# Mutating a minibinder against the carrier domain of beauvericin synthetase

The starting design was a 78-residue minibinder that rested its opening loop and first two helices against a mostly helical surface of its target, the carrier domain of beauvericin nonribosomal cyclodepsipeptide synthetase from Beauveria bassiana. All structures and binding outcomes here were computed, and none was measured.

Target sequence: TLETGPEARLKEVWLQSFNLEPASPKCGASFFELGGDSITAIKMVNMARAAGLELKVSDIFQNPTLARLQAVMSGDS

Starting design: PPFTMDREDAYYFIAYQRRQGASERELRRIFRRVVRDFGIEGLEELLRVIEALGLDDPFSRAFRRAARRVLREARRAQ

The two are predicted to dock like this:
Amino acid sequence: TLETGPEARLKEVWLQSFNLEPASPKCGASFFELGGDSITAIKMVNMARAAGLELKVSDIFQNPTLARLQAVMSGDS
Amino acid sequence: PPFTMDREDAYYFIAYQRRQGASERELRRIFRRVVRDFGIEGLEELLRVIEALGLDDPFSRAFRRAARRVLREARRAQ
């Protein structure tokens, strides 16, 4: 987990949060289209912390797709 | 690691519910989900952080009231 890049670790968190397969076409859907809410965001932040990521609830709501959130984690904006 | 919430996330969580216009009944429903997903300890931690923020507007008071009620309910159900 800590040996992988932040984008890969975030994808793992995303897949687990929404119970998605890695190849699912739903991986590109928004946090909200996948049924995410404030509770889901808190769960995701806690899973991210366990994976060594610094993720904020505001990051998720402001960047609600996996690709956008990955850009935040890598420092690309 | 145990469930945690920093102050920034707690503030955003309250602000989100305020923006949604959540009623006290809707807040209780949300807090029951917190207990379901994170246990009584999770709701206790959330309330501890929220109380530490020191917010005293009517919504923040209703927010804490709903959380305390759900904690009492969950503790009785044990």
């Amino acid at each position: 987990t800590l040996e992988t890049g932040p984008e890969a670790r975030l994808k793992e968190v995303w897949l687990q949060s929404f119970n998605l397969e890695p190849a699912s076409p739903k991986c590109g859907a928004s946090f909200f289209e996948l049924g995410g809410d404030s509770i889901t965001a808190i769960k995701m932040v806690n899973m991210a912390r366990a994976a060594g990521l610094e993720l904020k609830v505001s990051d998720i709501f402001q960047n609600p797709t996996l690709a956008r959130l990955q850009a935040v984690m890598s420092g690309d904006s | 690691p145990p469930f945690t919430m920093d102050r920034e996330d707690a503030y955003y969580f309250i602000a989100y519910q305020r923006r949604q216009g959540a009623s006290e009944r809707e807040l209780r429903r949300i807090f029951r989900r917190v207990v379901r997903d994170f246990g009584i300890e999770g709701l206790e931690e959330l309330l501890r952080v929220i109380e530490a923020l020191g917010l005293d507007d009517p919504f923040s008071r209703a927010f804490r009231r709903a959380a305390r009620r759900v904690l009492r309910e969950a503790r009785r159900a044990q």

In the binder's loop, F3 and M5 lay against target I42, T4 hydrogen-bonded to target N46 and R49, and D6 formed a salt bridge with target K56. Along helix 1, D9 hydrogen-bonded to the backbone of target V57, Y12 and Y16 met target F61, F13 covered target S38, I39 and I42, and Q17 hydrogen-bonded to target S38. Helix 2 placed I30 on target I39, R33 beside target D37, and F38 on target I42 and K43.

Each step mutated the baseline, meaning the best design so far, and was judged against it. Residues belong to the binder unless marked as the target's.

## The helices facing target S38 and I39

Step 1 introduced F13D+Y16F, and the binder was predicted to hold the target far less tightly. The variant had no reliable placement, so its contacts could not be read. Aspartate put a charge where the F13 ring had covered two target isoleucines, a plausible penalty, although the loss of the Y16 hydroxyl may also have mattered.

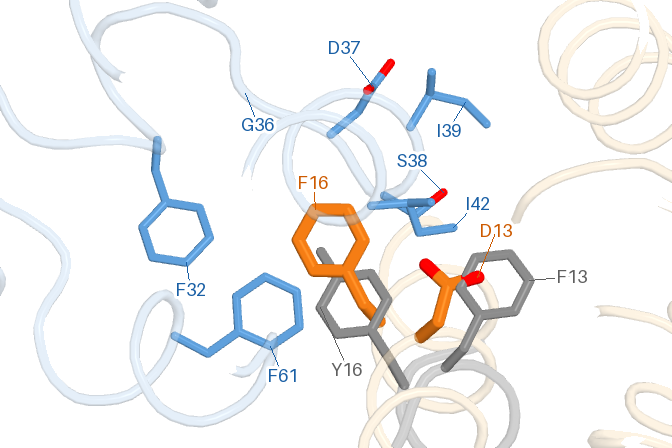
F13D+Y16F near target S38, I39, I42 and F61, with old side chains in gray, new ones in orange and target residues in blue. These views use one predicted model apiece and draw its polar contacts as dashes; only those that persist from model to model count as bonds in the text.

For the E8D+R33Q+L46A variant of step 2, the modelled interface bound worse, and its position was uncertain. R33 had formed a salt bridge with target D37, whereas E8 had only grazed the target and L46 had made no lasting contact. Glutamine removed a charge and alanine might have loosened the binder's own packing, but these effects could not be separated.

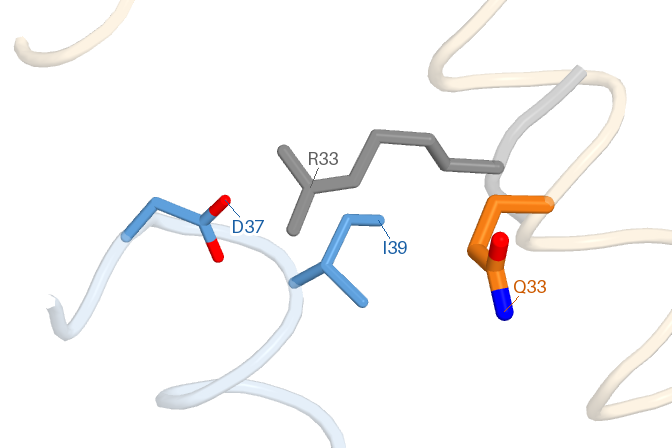
R33Q beside target D37 and I39.

In step 3, F3D+Y16R+F38Y was strongly detrimental to predicted binding. No dependable arrangement emerged. All three original rings had lain against the target, F3 and F38 both on target I42, so making them charged or more polar probably spoiled nonpolar packing.

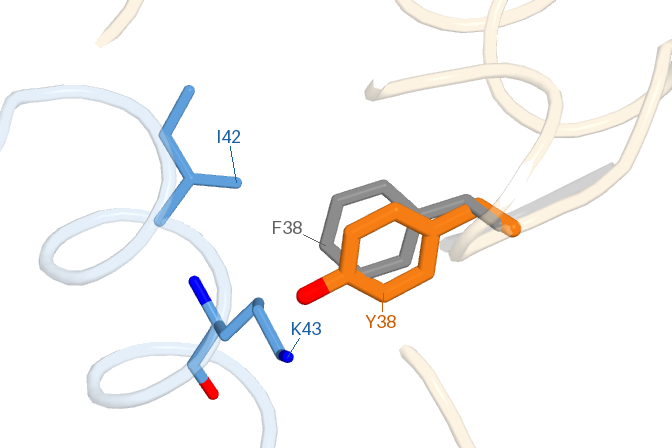
F38Y near target I42 and K43, with the variant superimposed on the earlier design's pose.

With E8D+Q17N+R33Q in step 4, the modelled binder appeared to bind more tightly, and it became the baseline. The shorter N17 kept the hydrogen bond to target S38, Q33 stayed on target I39 without the salt bridge, and D8 made no persistent contact. Elsewhere, T4 gained a backbone hydrogen bond to target R49 and Y16 reached target D37. Since step 2 shared two of these mutations, the difference lay in adding Q17N, keeping L46, or both.

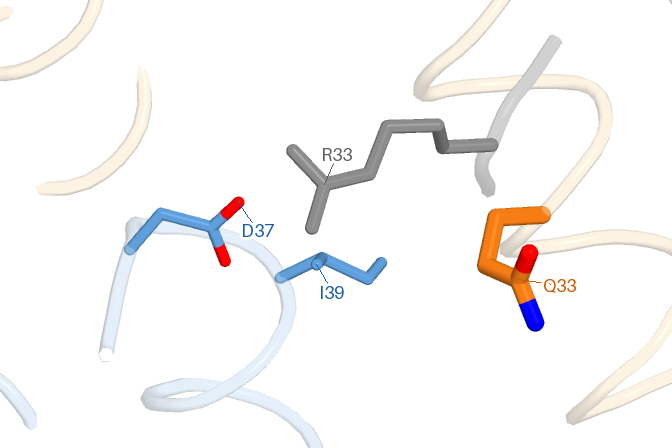
R33Q with target D37 and I39.

## The loop and helix 1, from target I42 to F61

Step 5 tried T4V+Y12D+V34I, whose computed interface bound far worse. V4 kept its backbone hydrogen bonds but lost the side-chain bond to target R49. D12 still met target V57 and S58 but fell short of target F61, while I34 only brushed target I39, on which valine had rested. Y16 also left target D37. Several losses probably added up.

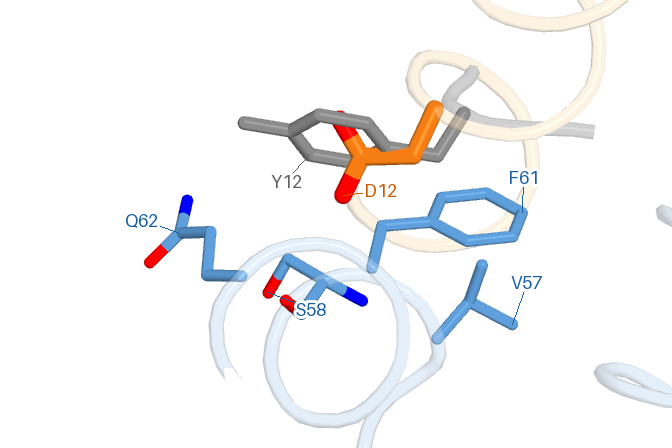
Y12D among target V57, S58, F61 and Q62.

As far as predicted binding went, F3I+D9N+Y16F in step 6 was detrimental. I3 lost the ring's hold on target I42. N9 touched that residue, but gave up the aspartate's salt bridge to target R49 and hydrogen bond to the backbone of target V57. F16 exchanged target D37 for target F32, and D6 lost its salt bridge with target K56. The pattern suggested that D9 helped organize the polar contacts, though it was not changed alone.

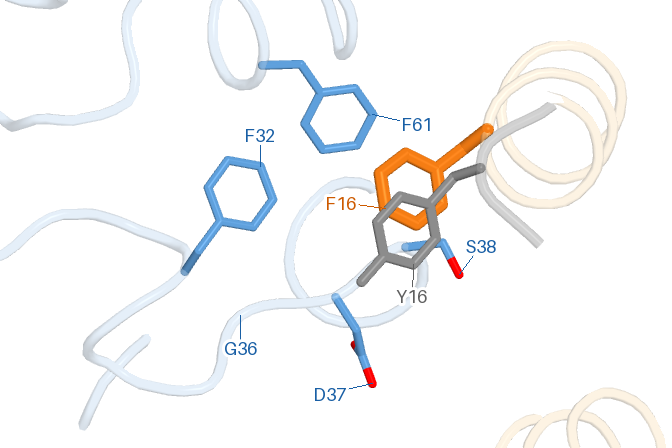
Y16F among target F32, D37, S38 and F61.

With F3L+D8I+N17V in step 7, the binder was expected to bind less tightly. Its pose shifted, with L3 leaving target I42 to lie along target V45, N46 and R49. I8 merely grazed target S58, and V17 could not hydrogen-bond to target S38 as asparagine had. New hydrogen bonds from P1 and D9 apparently did not compensate, as T4 also lost its bonds to target N46 and R49.

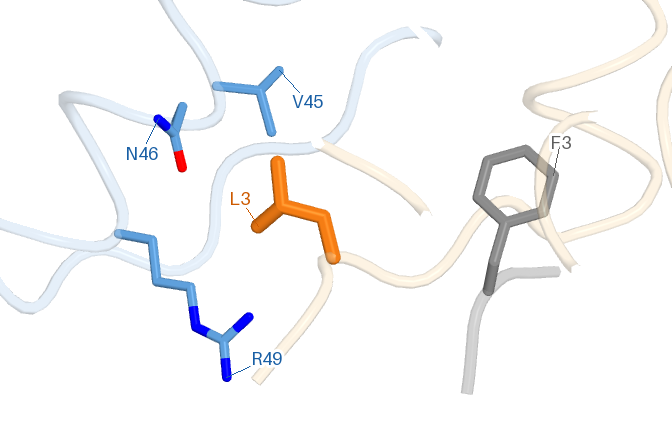
F3L near target V45, N46 and R49, with the old binder superimposed on the new pose.

For step 8's T4V+F13Y variant, the predicted interface bound far worse. The binder could not be placed with confidence. Valine removed the hydroxyl that had bonded to target R49, while tyrosine added one to a ring seated on target S38 and I42, where it may have lacked room or a partner.

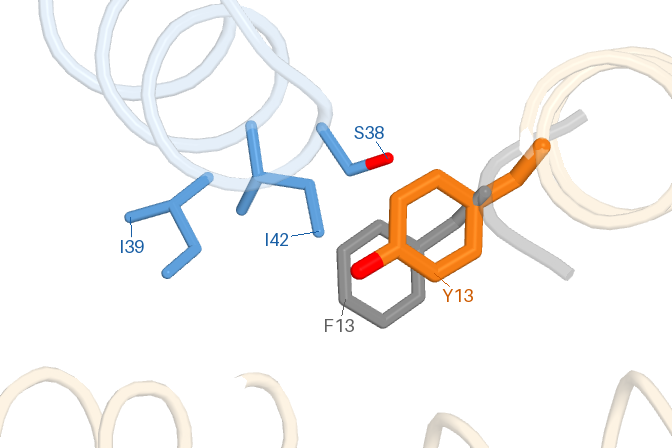
F13Y against target S38, I39 and I42.

In step 9, Y12F+Q33I was detrimental to computed binding. F12 still covered target V57, S58 and F61, and I33 still met target I39, so the mutated residues' contacts did not explain the result. Indirect changes may have contributed: R36 came near the like charge of target K43, and T4 lost its backbone bond to target R49.

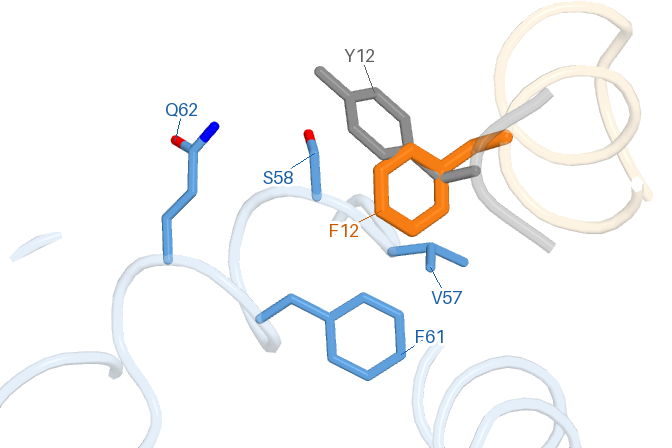
Y12F beside target V57, S58, F61 and Q62.

With T4V+D8E+Y11R in step 10, the binder appeared to bind less tightly in the model. Positions 8 and 11 had no stable target contact before or after. Of the threonine's hydrogen bonds, V4 retained only the backbone bond to target R49. Y12 gained a hydrogen bond to target Q62 but left target V57. A less firmly attached loop was one plausible cause.

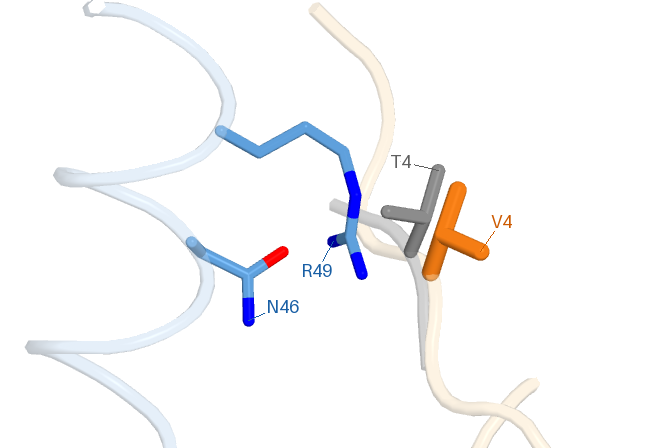
T4V beside target N46 and R49.

For D9L+N17Y in step 11, the interface was predicted to bind far worse, and no trustworthy pose was found. Leucine could reproduce neither the D9 salt bridge to target R49 nor its hydrogen bond to the backbone of target V57. Tyrosine may also have been too bulky where a small amide had met target S38.

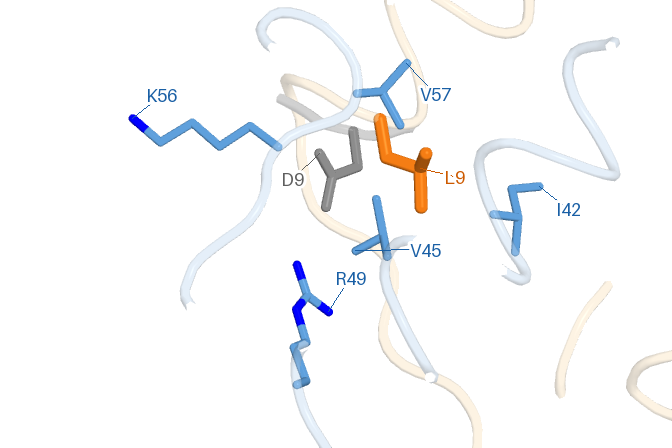
D9L among target I42, V45, R49, K56 and V57.

Step 12 brought D6N+Y12Q, which was beneficial to predicted binding and was carried forward. N6 gave up salt bridges with target R49 and K56, while Q12 preserved the tyrosine's contacts with target V57, S58 and F61. D8 now lay against target K56 and bonded to the backbone of target V57, and T4 traded its backbone bond to target R49 for another bond to target N46. Position 12 evidently did not need a ring. Glutamine reached target F61 where aspartate had not, but so had phenylalanine, so reach alone did not explain the gain.

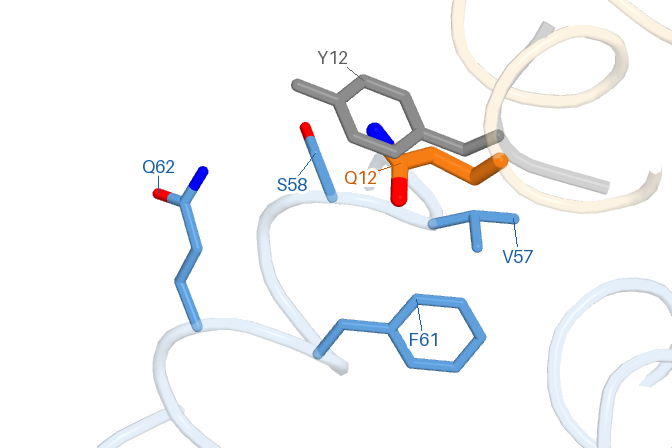
Y12Q beside target V57, S58, F61 and Q62.

## The contacts at target F61 and K43

With F3W+Y16R+D37P in step 13, the binder was computed to bind far less tightly. Its placement became unreliable, and each mutation offered a possible reason. Tryptophan enlarged the ring on target I42, and arginine put a charge where tyrosine had met target F61. Proline removed the salt bridge from binder D37 to target K43 and could also have distorted helix 2.

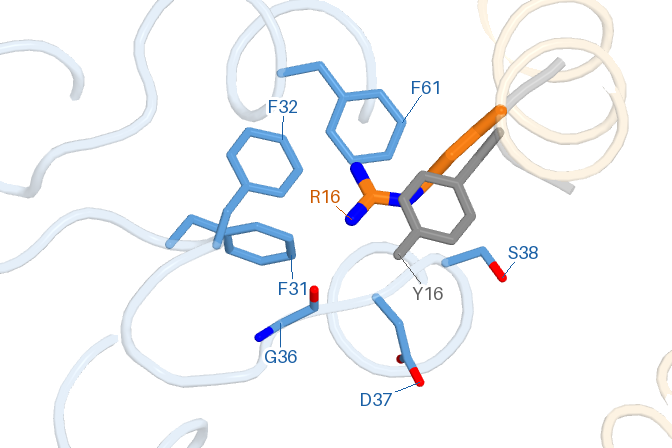
Y16R near target F32, D37, S38 and F61, with the variant superimposed on the earlier design's pose.

For the Y16L+F38Y variant of step 14, the modelled interface bound far worse. L16 kept target S38 and F61 but lost target D37, and Y38 kept target K43 but lost target I42. The contacts that D8 had gained in step 12 also disappeared. Leucine probably covered less surface, and the new hydroxyl may have suited the target isoleucine poorly.

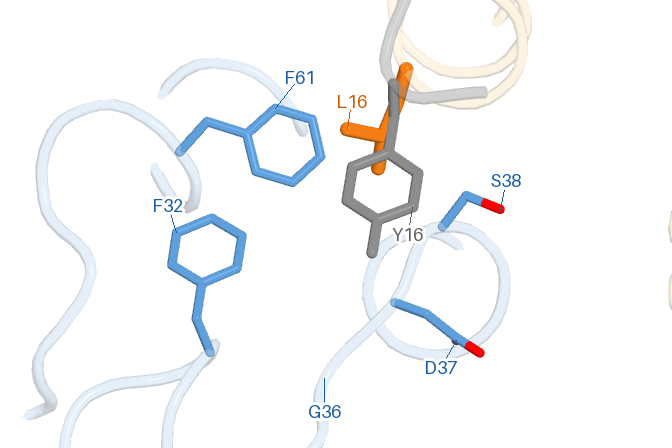
Y16L among target F32, D37, S38 and F61.

## The loop along target N46 and R49

In step 15, N6D+L46A was beneficial to computed binding and gave the next baseline. N6 had only skimmed target R49, whereas the restored aspartate formed a salt bridge with it, although D8 lost its bond to the backbone of target V57. Binder position 46, in helix 3, made no consistent target contact as either residue. The charge pair was the most visible explanation, but an indirect effect of alanine remained possible. The result also showed that L46A, part of the rejected step 2, could be accommodated.

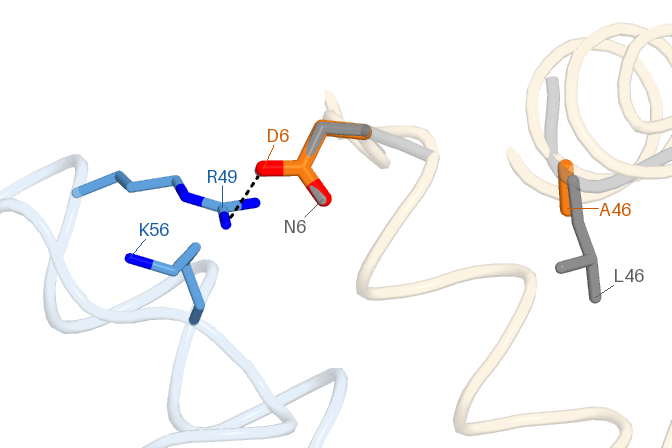
N6D+L46A, with target R49 and K56.

With F3Y+M5L in step 16, the binder was predicted to bind far less tightly. L5 stayed on target I42 as methionine had, but Y3 left that residue and scarcely reached target N46. P1 came away from target A50, and D8 lost contacts with target K56 and the backbone of target S58. As at position 38, an added hydroxyl may have displaced a ring from nonpolar surface, though M5L could have contributed.

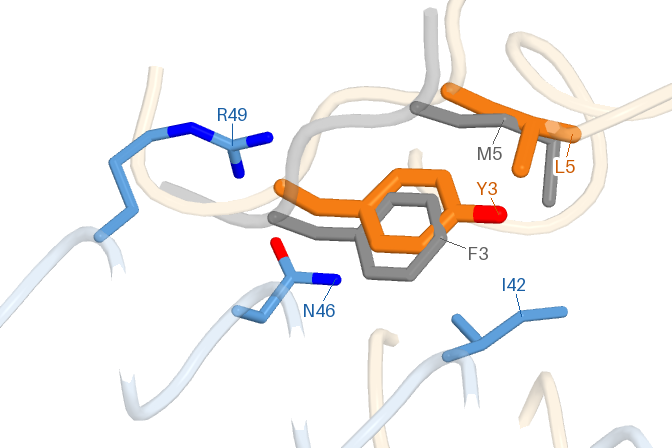
F3Y+M5L near target I42, N46 and R49.

## The whole interface

The best design was the one from step 15. It carried E8D+Y12Q+Q17N+R33Q+L46A, position 6 having returned to aspartate. Its interface was modelled with confidence, and its predicted binding was far better than that of the starting design.

Final design: PPFTMDRDDAYQFIAYNRRQGASERELRRIFRQVVRDFGIEGLEEALRVIEALGLDDPFSRAFRRAARRVLREARRAQ

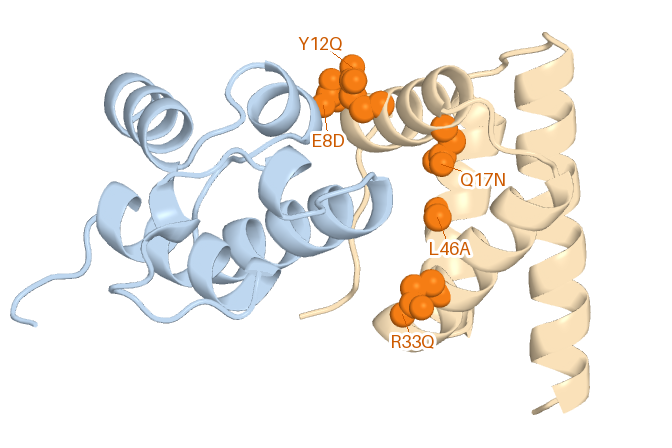
The final complex, with the target in pale blue, the binder in pale orange and side chains that differ from the start as orange spheres.

The predictions favored a nonpolar center, with F3, M5, F13 and F38 gathered around target I42, I30 on target I39, and Y16 spanning target D37, S38 and F61. Around this center they favored acidic side chains facing the target's basic ones: D6 and D9 at target R49, D8 by target K56, and binder D37 at target K43. Neutral polar residues suited the remaining sites, with T4 bonding to target N46, N17 bonding to target S38, Q12 lying across target V57, S58 and F61, and Q33 resting on target I39.

The predictions disfavored variants that replaced F3, F13 or F38, even with tyrosine, or that replaced Y16. The same held for those that removed the T4 hydroxyl or the D9 charge, put aspartate at position 12, placed valine or tyrosine at position 17, or introduced proline at binder position 37. Because every step combined mutations, these preferences were inferred from groups of changes, and they were best supported where a pattern recurred, as at binder positions 3, 4 and 16.